Substitutions in a nanobody against a putative sulfurtransferase

The target is a putative 3-mercaptopyruvate sulfurtransferase from Actinomycetes, possibly one domain of it. The site is a mostly helical surface with neighbouring loops. All structures here are predicted, and every effect on binding is a computational judgement of the modelled interface rather than a measurement.

Target sequence: MLDAAAAAEVARRGILLDARATERFEGRTEPIDAVAGHIPGARNAPLDEFTGADGRLLDKERLHAYFASKGVFDSAEVGAYCGSGITAARMALALRQIGVTPAVYVGSWSEWITDPDRPVATGAE

Starting nanobody, numbered sequentially rather than by an antibody scheme: EVQLVESGGGQVETGGSLRLSCQASGSNLSEYVMAWFRQRPGKEREFVATISPDGDRTTYGSSVKGRFTISRDNAKSTVYLQMNSLKPEDTAVYYCYAFRGPLGSWGQGTQVTVSS

The two are predicted to dock like this:
């Protein structure tokens, strides 16, 4: 499990994935939290891109290609977060299907924004 | 729905090179992440490489990194796999895979055989 400081380190040194909807990640809308945007250095991997219409995870081959496209195999250090922790657990299960055990920042975006000194990024990057 | 056809497979000697192509039709390829997979005799299909829709990000499986290069030409709706320094263990059926979010399509595959 990661705290906020450790999540920032994963974003710098490794691959930190944000499981929230793309519009929240990019900062275009934020219906839940007070601050829009994402942890600087994170990459967006929204839940609906690795689950099917039935809500089940995609098969192993499709998950492999998807998370490879997010850079997951470029580093030994992979982290995951979301809005408040629940969706990140589903991403962690998906990554475990392809042999990756991510560290989860359970506090996620809702905790990250509680400290106004923490940086916020917007847009696709 | 996108349809994918692989070509360029064949027989090549160890140490040789081969270039595979994957031609897409039915949709705008520039919206898709493209990938190559392969299935070696008696093995499960395994990941080889991906390339982002705009071509600026690529990822490789560990067994091919440094020897294989994925590229794309969106104007021609084509994705390529340049395979260098081929080894007998690279013998497999190679599949092209295109996806956007959870939706994806497979090609039928092309055989590559690396002889000693």
């Amino acid at each position: 499990m990661l705290d906020a400081a450790a999540a920032a380190e994963v974003a710098r040194r490794g691959i930190l994935l944000d499981a929230r909807a793309t519009e929240r990640f990019e900062g275009r809308t934020e219906p839940i939290d007070a601050v829009a945007g994402h942890i600087p250095g994170a990459r967006n991997a929204p839940l609906d891109e690795f689950t099917g219409a039935d809500g089940r995870l995609l098969d192993k081959e499709r998950l492999h290609a998807y998370f490879a496209s997010k850079g997951v195999f470029d580093s030994a250090e992979v982290g995951a977060y979301c809005g408040s922790g629940i969706t990140a657990a589903r991403m962690a299960l998906a990554l475990r299907q392809i042999g990756v055990t991510p560290a989860v920042y359970v506090g996620s975006w809702s905790e990250w924004i509680t400290d106004p000194d923490r940086p916020v990024a917007t847009g696709a990057e | 729905e996108v349809q994918l056809v692989e070509s360029g497979g064949g027989q090549v000697e160890t140490g040789g090179s081969l270039r595979l192509s994957c031609q897409a039709s039915g949709s705008n390829l520039s919206e898709y992440v493209m990938a190559w997979f392969r299935q070696r005799p008696g093995k499960e299909r395994e990941f080889v490489a991906t390339i982002s829709p705009d071509g600026d990000r690529t990822t490789y499986g560990s067994s091919v990194k440094g020897r294989f290069t994925i590229s794309r030409d969106n104007a021609k709706s084509t994705v390529y796999l340049q395979m260098n320094s081929l080894k007998p263990e690279d013998t497999a059926v190679y599949y092209c895979y295109a996806f956007r979010g959870p939706l994806g399509s497979w090609g039928q595959g092309t055989q590559v055989t690396v002889s000693s």

The nanobody's framework lays F37, F47 and W106 across target E61, H64, A65 and A68, and its R45 forms a salt bridge with E61. From CDR3, Y97 and F99 cover target R62, A65 and Y66, while P102 reaches E49 and L58. Each mutant is made from the incumbent, the best design so far, and compared with it.

R57K/G101N/P102V computes as strongly negative for binding. In the incumbent, R57 of CDR2 sits near the like charge of target R43, while in CDR3 G101 grazes E49 and P102 rests on E49 and L58. Lysine keeps the positive charge, and the other substitutions probably alter the loop's backbone preferences, but the mutant has no reliable pose to show which matters.

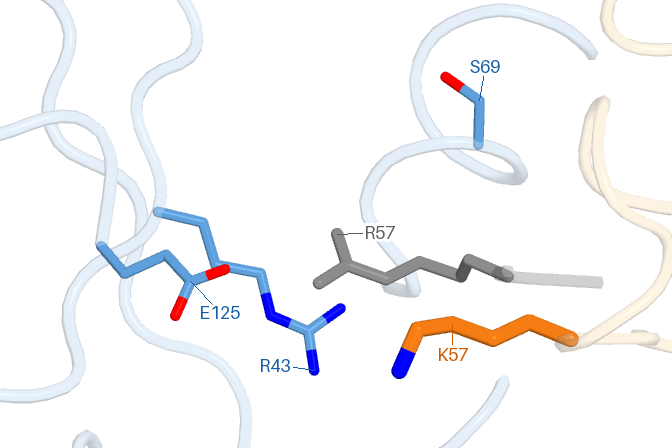
R57K near target R43, S69 and E125, with the old side chain gray, the new one orange and target residues blue. Only one of the repeated predictions is pictured each time, with dashes for its possible hydrogen bonds; the discussion ignores those that don't recur across predictions.

There is reason to expect that V33L/T59W/Y97W makes binding much weaker. V33 of CDR1 originally meets target S69, T59 of CDR2 touches A68 and hydrogen bonds to its backbone, and Y97 lies against R62 and A65. All three grow, so crowding is plausible, though the mutant cannot be placed with confidence.

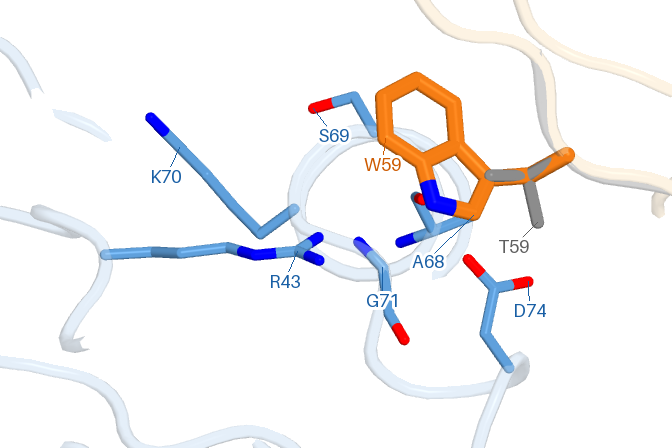
T59W, overlaid on the earlier pose, with target R43, A68 to G71 and D74.

The T59N/G101Y change seems to hurt predicted binding badly. Asparagine alters the group facing target A68, and tyrosine puts a ring where glycine only brushed E49. No dependable complex emerges, and either could be responsible.

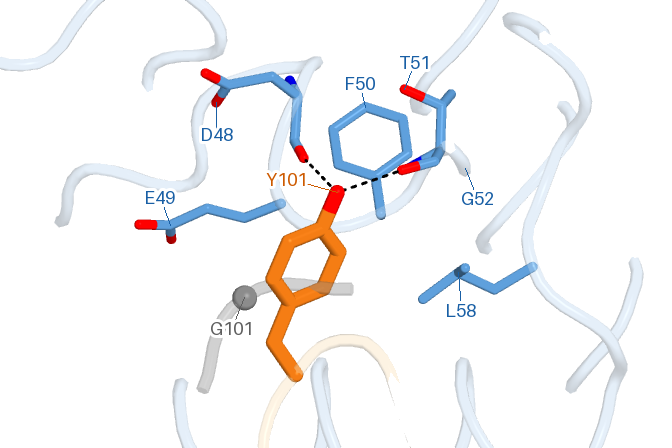
G101Y with target D48 to G52 and L58.

Against the incumbent, T50S/T59L/F99L also computes as strongly negative. T50 of CDR2 had only glancing contact with target A65, A68 and S69. Leucine cannot make the side-chain hydrogen bond of T59, nor offer the flat ring that F99 sets against target A65 and Y66. Without a credible pose, these remain possible causes.

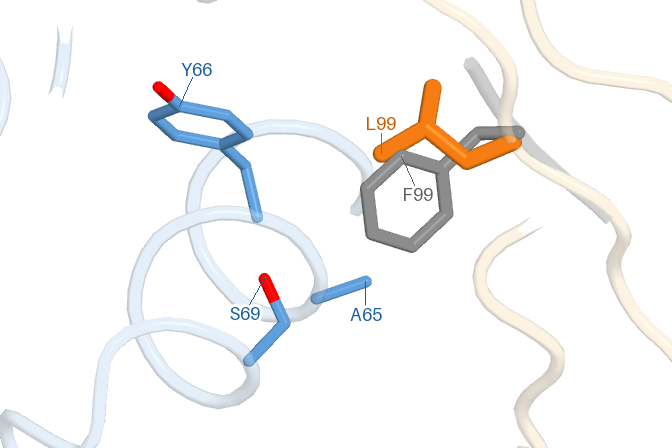
F99L, overlaid on the earlier pose, with target A65, Y66 and S69.

We can expect F99Q/G101M to weaken binding greatly. A polar amide replaces the ring on target A65 and Y66, and a long side chain replaces the glycine beside E49. The docking becomes uncertain, perhaps through lost hydrophobic packing, a distorted CDR3, or both.

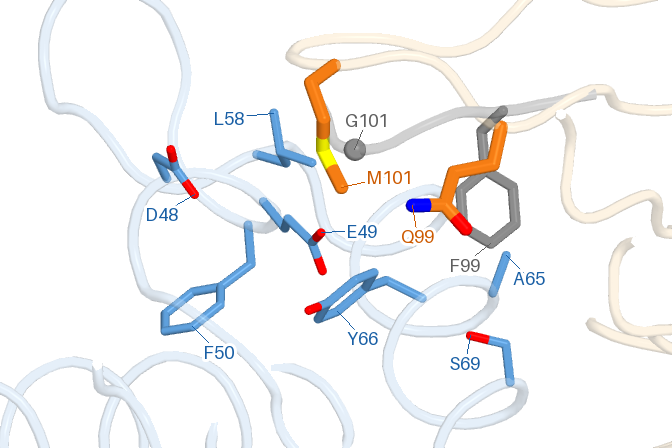
F99Q and G101M, overlaid on the earlier pose, with target residues including E49, L58, A65 and Y66.

Y97W/P102R appears very damaging in the model. It enlarges the ring on target R62 and A65 and replaces the compact proline on E49 and L58. Arginine could in principle pair with E49, but there is no trustworthy pose to support that.

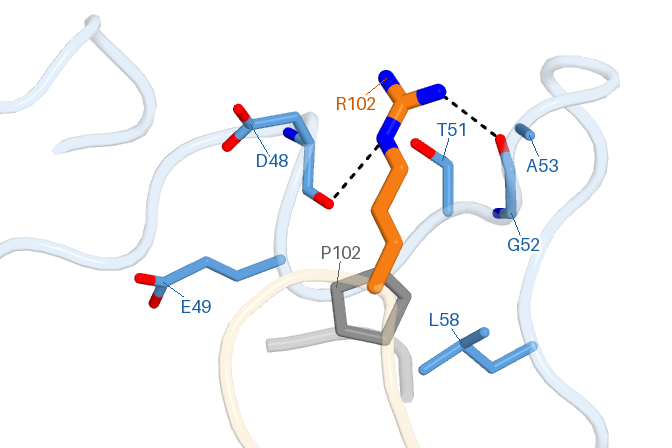
P102R with target residues including D48, E49 and L58.

V33A/P102S/G104P computes as about flat for binding. A33 only skims target S69, S102 leaves E49 and L58 for A53, and P104 loses glycine's faint contact with R62. The nanobody shifts: its F37 trades target A65 for R62, and its F47 and T50 gain hydrogen bonds to E61 and A65 respectively, while R45 loses E61, salt bridge included. Gains and losses may cancel, and the starting design remains the incumbent.

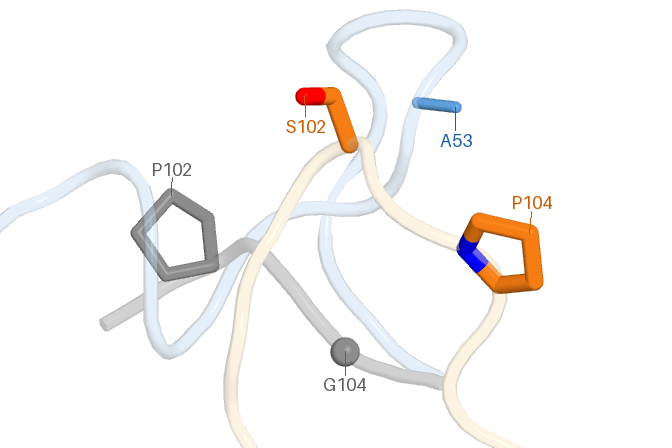
P102S and G104P with target A53, the old binder overlaid on the new pose.

There is reason to expect that T59S makes binding stronger. Serine stays against target A68 but lacks threonine's hydrogen bond to that backbone, so the contacts do not explain the gain. Shedding a methyl may ease a tight fit, consistent with the poor showing of mutants carrying larger residues here, although those had other substitutions too. T59S is carried forward.

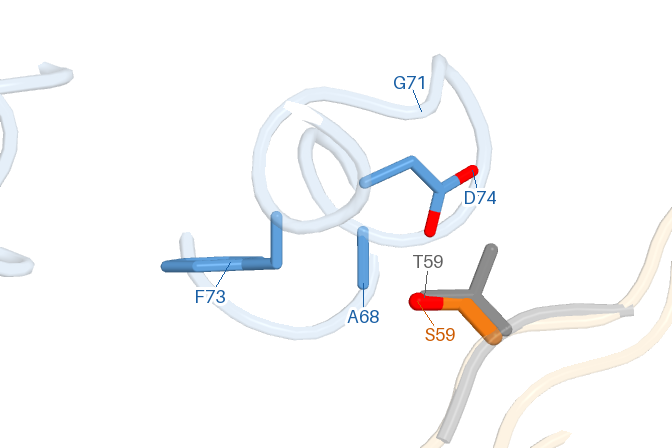
T59S with target A68, G71, F73 and D74.

The P102A change seems to do little to predicted binding. Alanine keeps the contact with target L58 and exchanges packing on E49 for a backbone-to-backbone hydrogen bond with it. Unlike proline, alanine has an amide hydrogen to donate, which may offset the lost ring. The incumbent keeps P102.

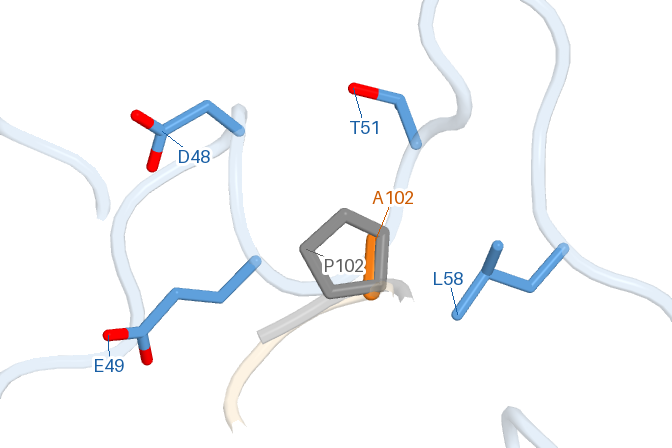
P102A with target D48, E49, T51 and L58.

P102W computes as negative for binding. Tryptophan makes the same backbone hydrogen bond to target E49 and spreads over T51, G52 and A53 as well as L58. The broader contact brings no benefit, possibly because accommodating an indole strains the loop.

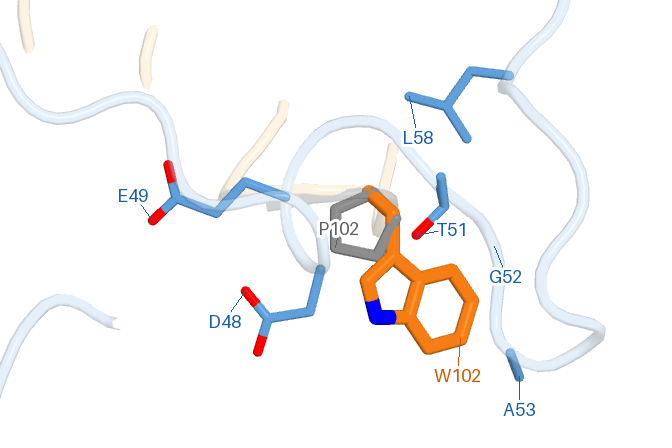
P102W with target D48, E49, T51, G52, A53 and L58.

F99Y is expected to make binding much weaker. It adds only a hydroxyl to the ring lying on target A65 and Y66, yet the complex can no longer be modelled confidently. A reasonable inference is that the ring sits in a snug, nonpolar spot with no room or partner for a polar group. That also fits the poor mutants containing leucine or glutamine here.

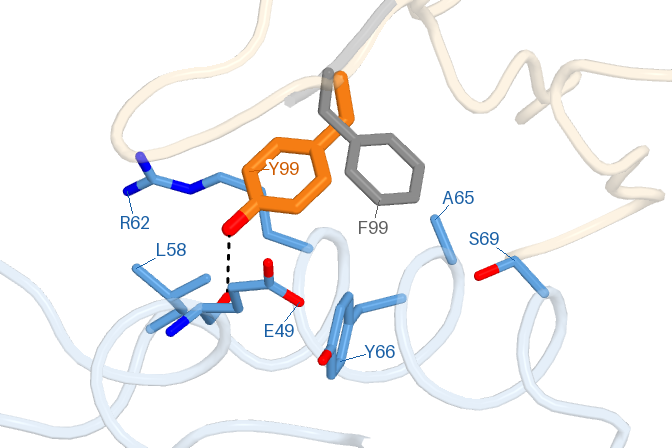
F99Y with target E49, L58, R62, A65, Y66 and S69.

The R57Q/S59L/P102E change seems to hurt severely in the prediction. Glutamine removes the like charge near target R43, but leucine adds bulk at A68, and glutamate could bring a negative charge up against E49. The pose is unresolved, and the effects cannot be separated.

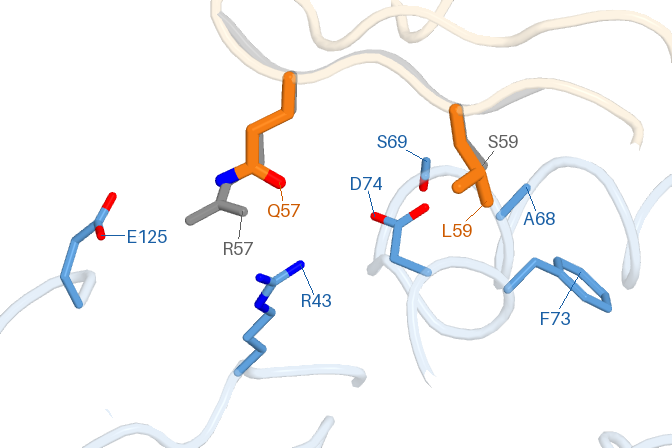
S59L and R57Q, overlaid on the earlier pose, with target residues including R43, A68, S69 and D74.

R57M/P102Y computes as strongly negative for binding. Methionine also removes the charge near target R43, while tyrosine puts a large ring where proline met E49 and L58. Bulk may be a liability, as with P102W, but with no convincing pose the loss of arginine is suspect too.

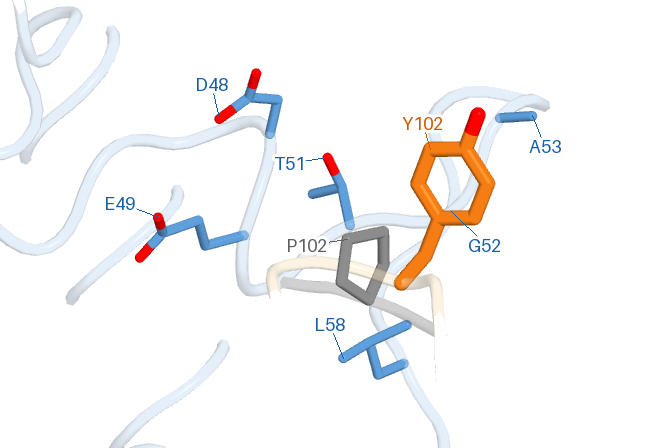
P102Y with target D48, E49, T51, G52, A53 and L58.

We can expect N28P/S52I to strengthen binding. Position 28 in CDR1 has no persistent target contact before or after, and I52 in CDR2 just reaches target S69, where serine made no stable contact. Elsewhere, the nanobody's R57 now leans on target R43 and its S59 hydrogen bonds to D74. Proline may stiffen CDR1 or isoleucine may settle CDR2, but neither is tested alone. Both join the incumbent.

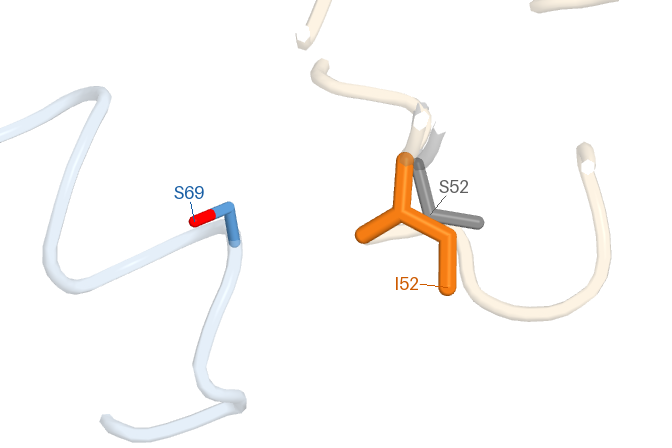
S52I with target S69.

The V33S/T50V/P102A change seems to help predicted binding. S33 grazes target S69 as valine does in the incumbent, and V50 keeps threonine's contacts with A68 and S69 while replacing a hydroxyl with a methyl. A102 retains proline's packing on E49 and L58 and adds the backbone hydrogen bond to E49, and the nanobody's F99 gains contact with target S69. P102A alone was neutral in an earlier background, so the gain may come from its companions or from the combination. All three are kept.

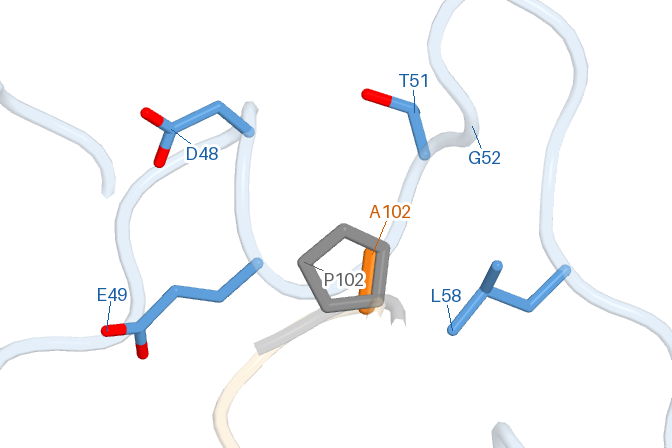
P102A with target D48, E49, T51, G52 and L58.

The best design overall is N28P/V33S/T50V/S52I/T59S/P102A, with a confidently modelled interface and far better predicted binding than the start.

Its sequence: EVQLVESGGGQVETGGSLRLSCQASGSPLSEYSMAWFRQRPGKEREFVAVIIPDGDRTSYGSSVKGRFTISRDNAKSTVYLQMNSLKPEDTAVYYCYAFRGALGSWGQGTQVTVSS

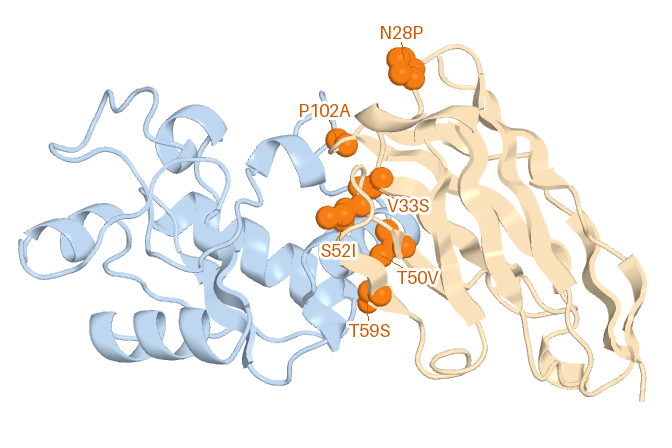
The whole final complex, with the target pale blue, the nanobody pale orange and side chains that differ from the start as orange spheres.

The predictions favor an aromatic face against the target helix from E61 to S69, supplied by nanobody F37, F47, Y97, F99 and W106, with R45 pairing with target E61. The case is clearest for phenylalanine at 99; the framework residues are never varied. In CDR2 they favor a small serine at 59, beside target A68 and D74, and accommodate nonpolar branched residues at 50 and 52, near S69. Nanobody R57 is acceptable despite its charge, ending up against target R43 and hydrogen bonded to the backbone of S69. At nanobody position 102, a compact alanine or proline suits target E49 and L58.

The predictions argue against tyrosine at nanobody position 99 and tryptophan at 102. Less certainly, because the evidence comes from combined substitutions, they also discourage larger residues at 59, tryptophan at 97, and replacing R57 or G101.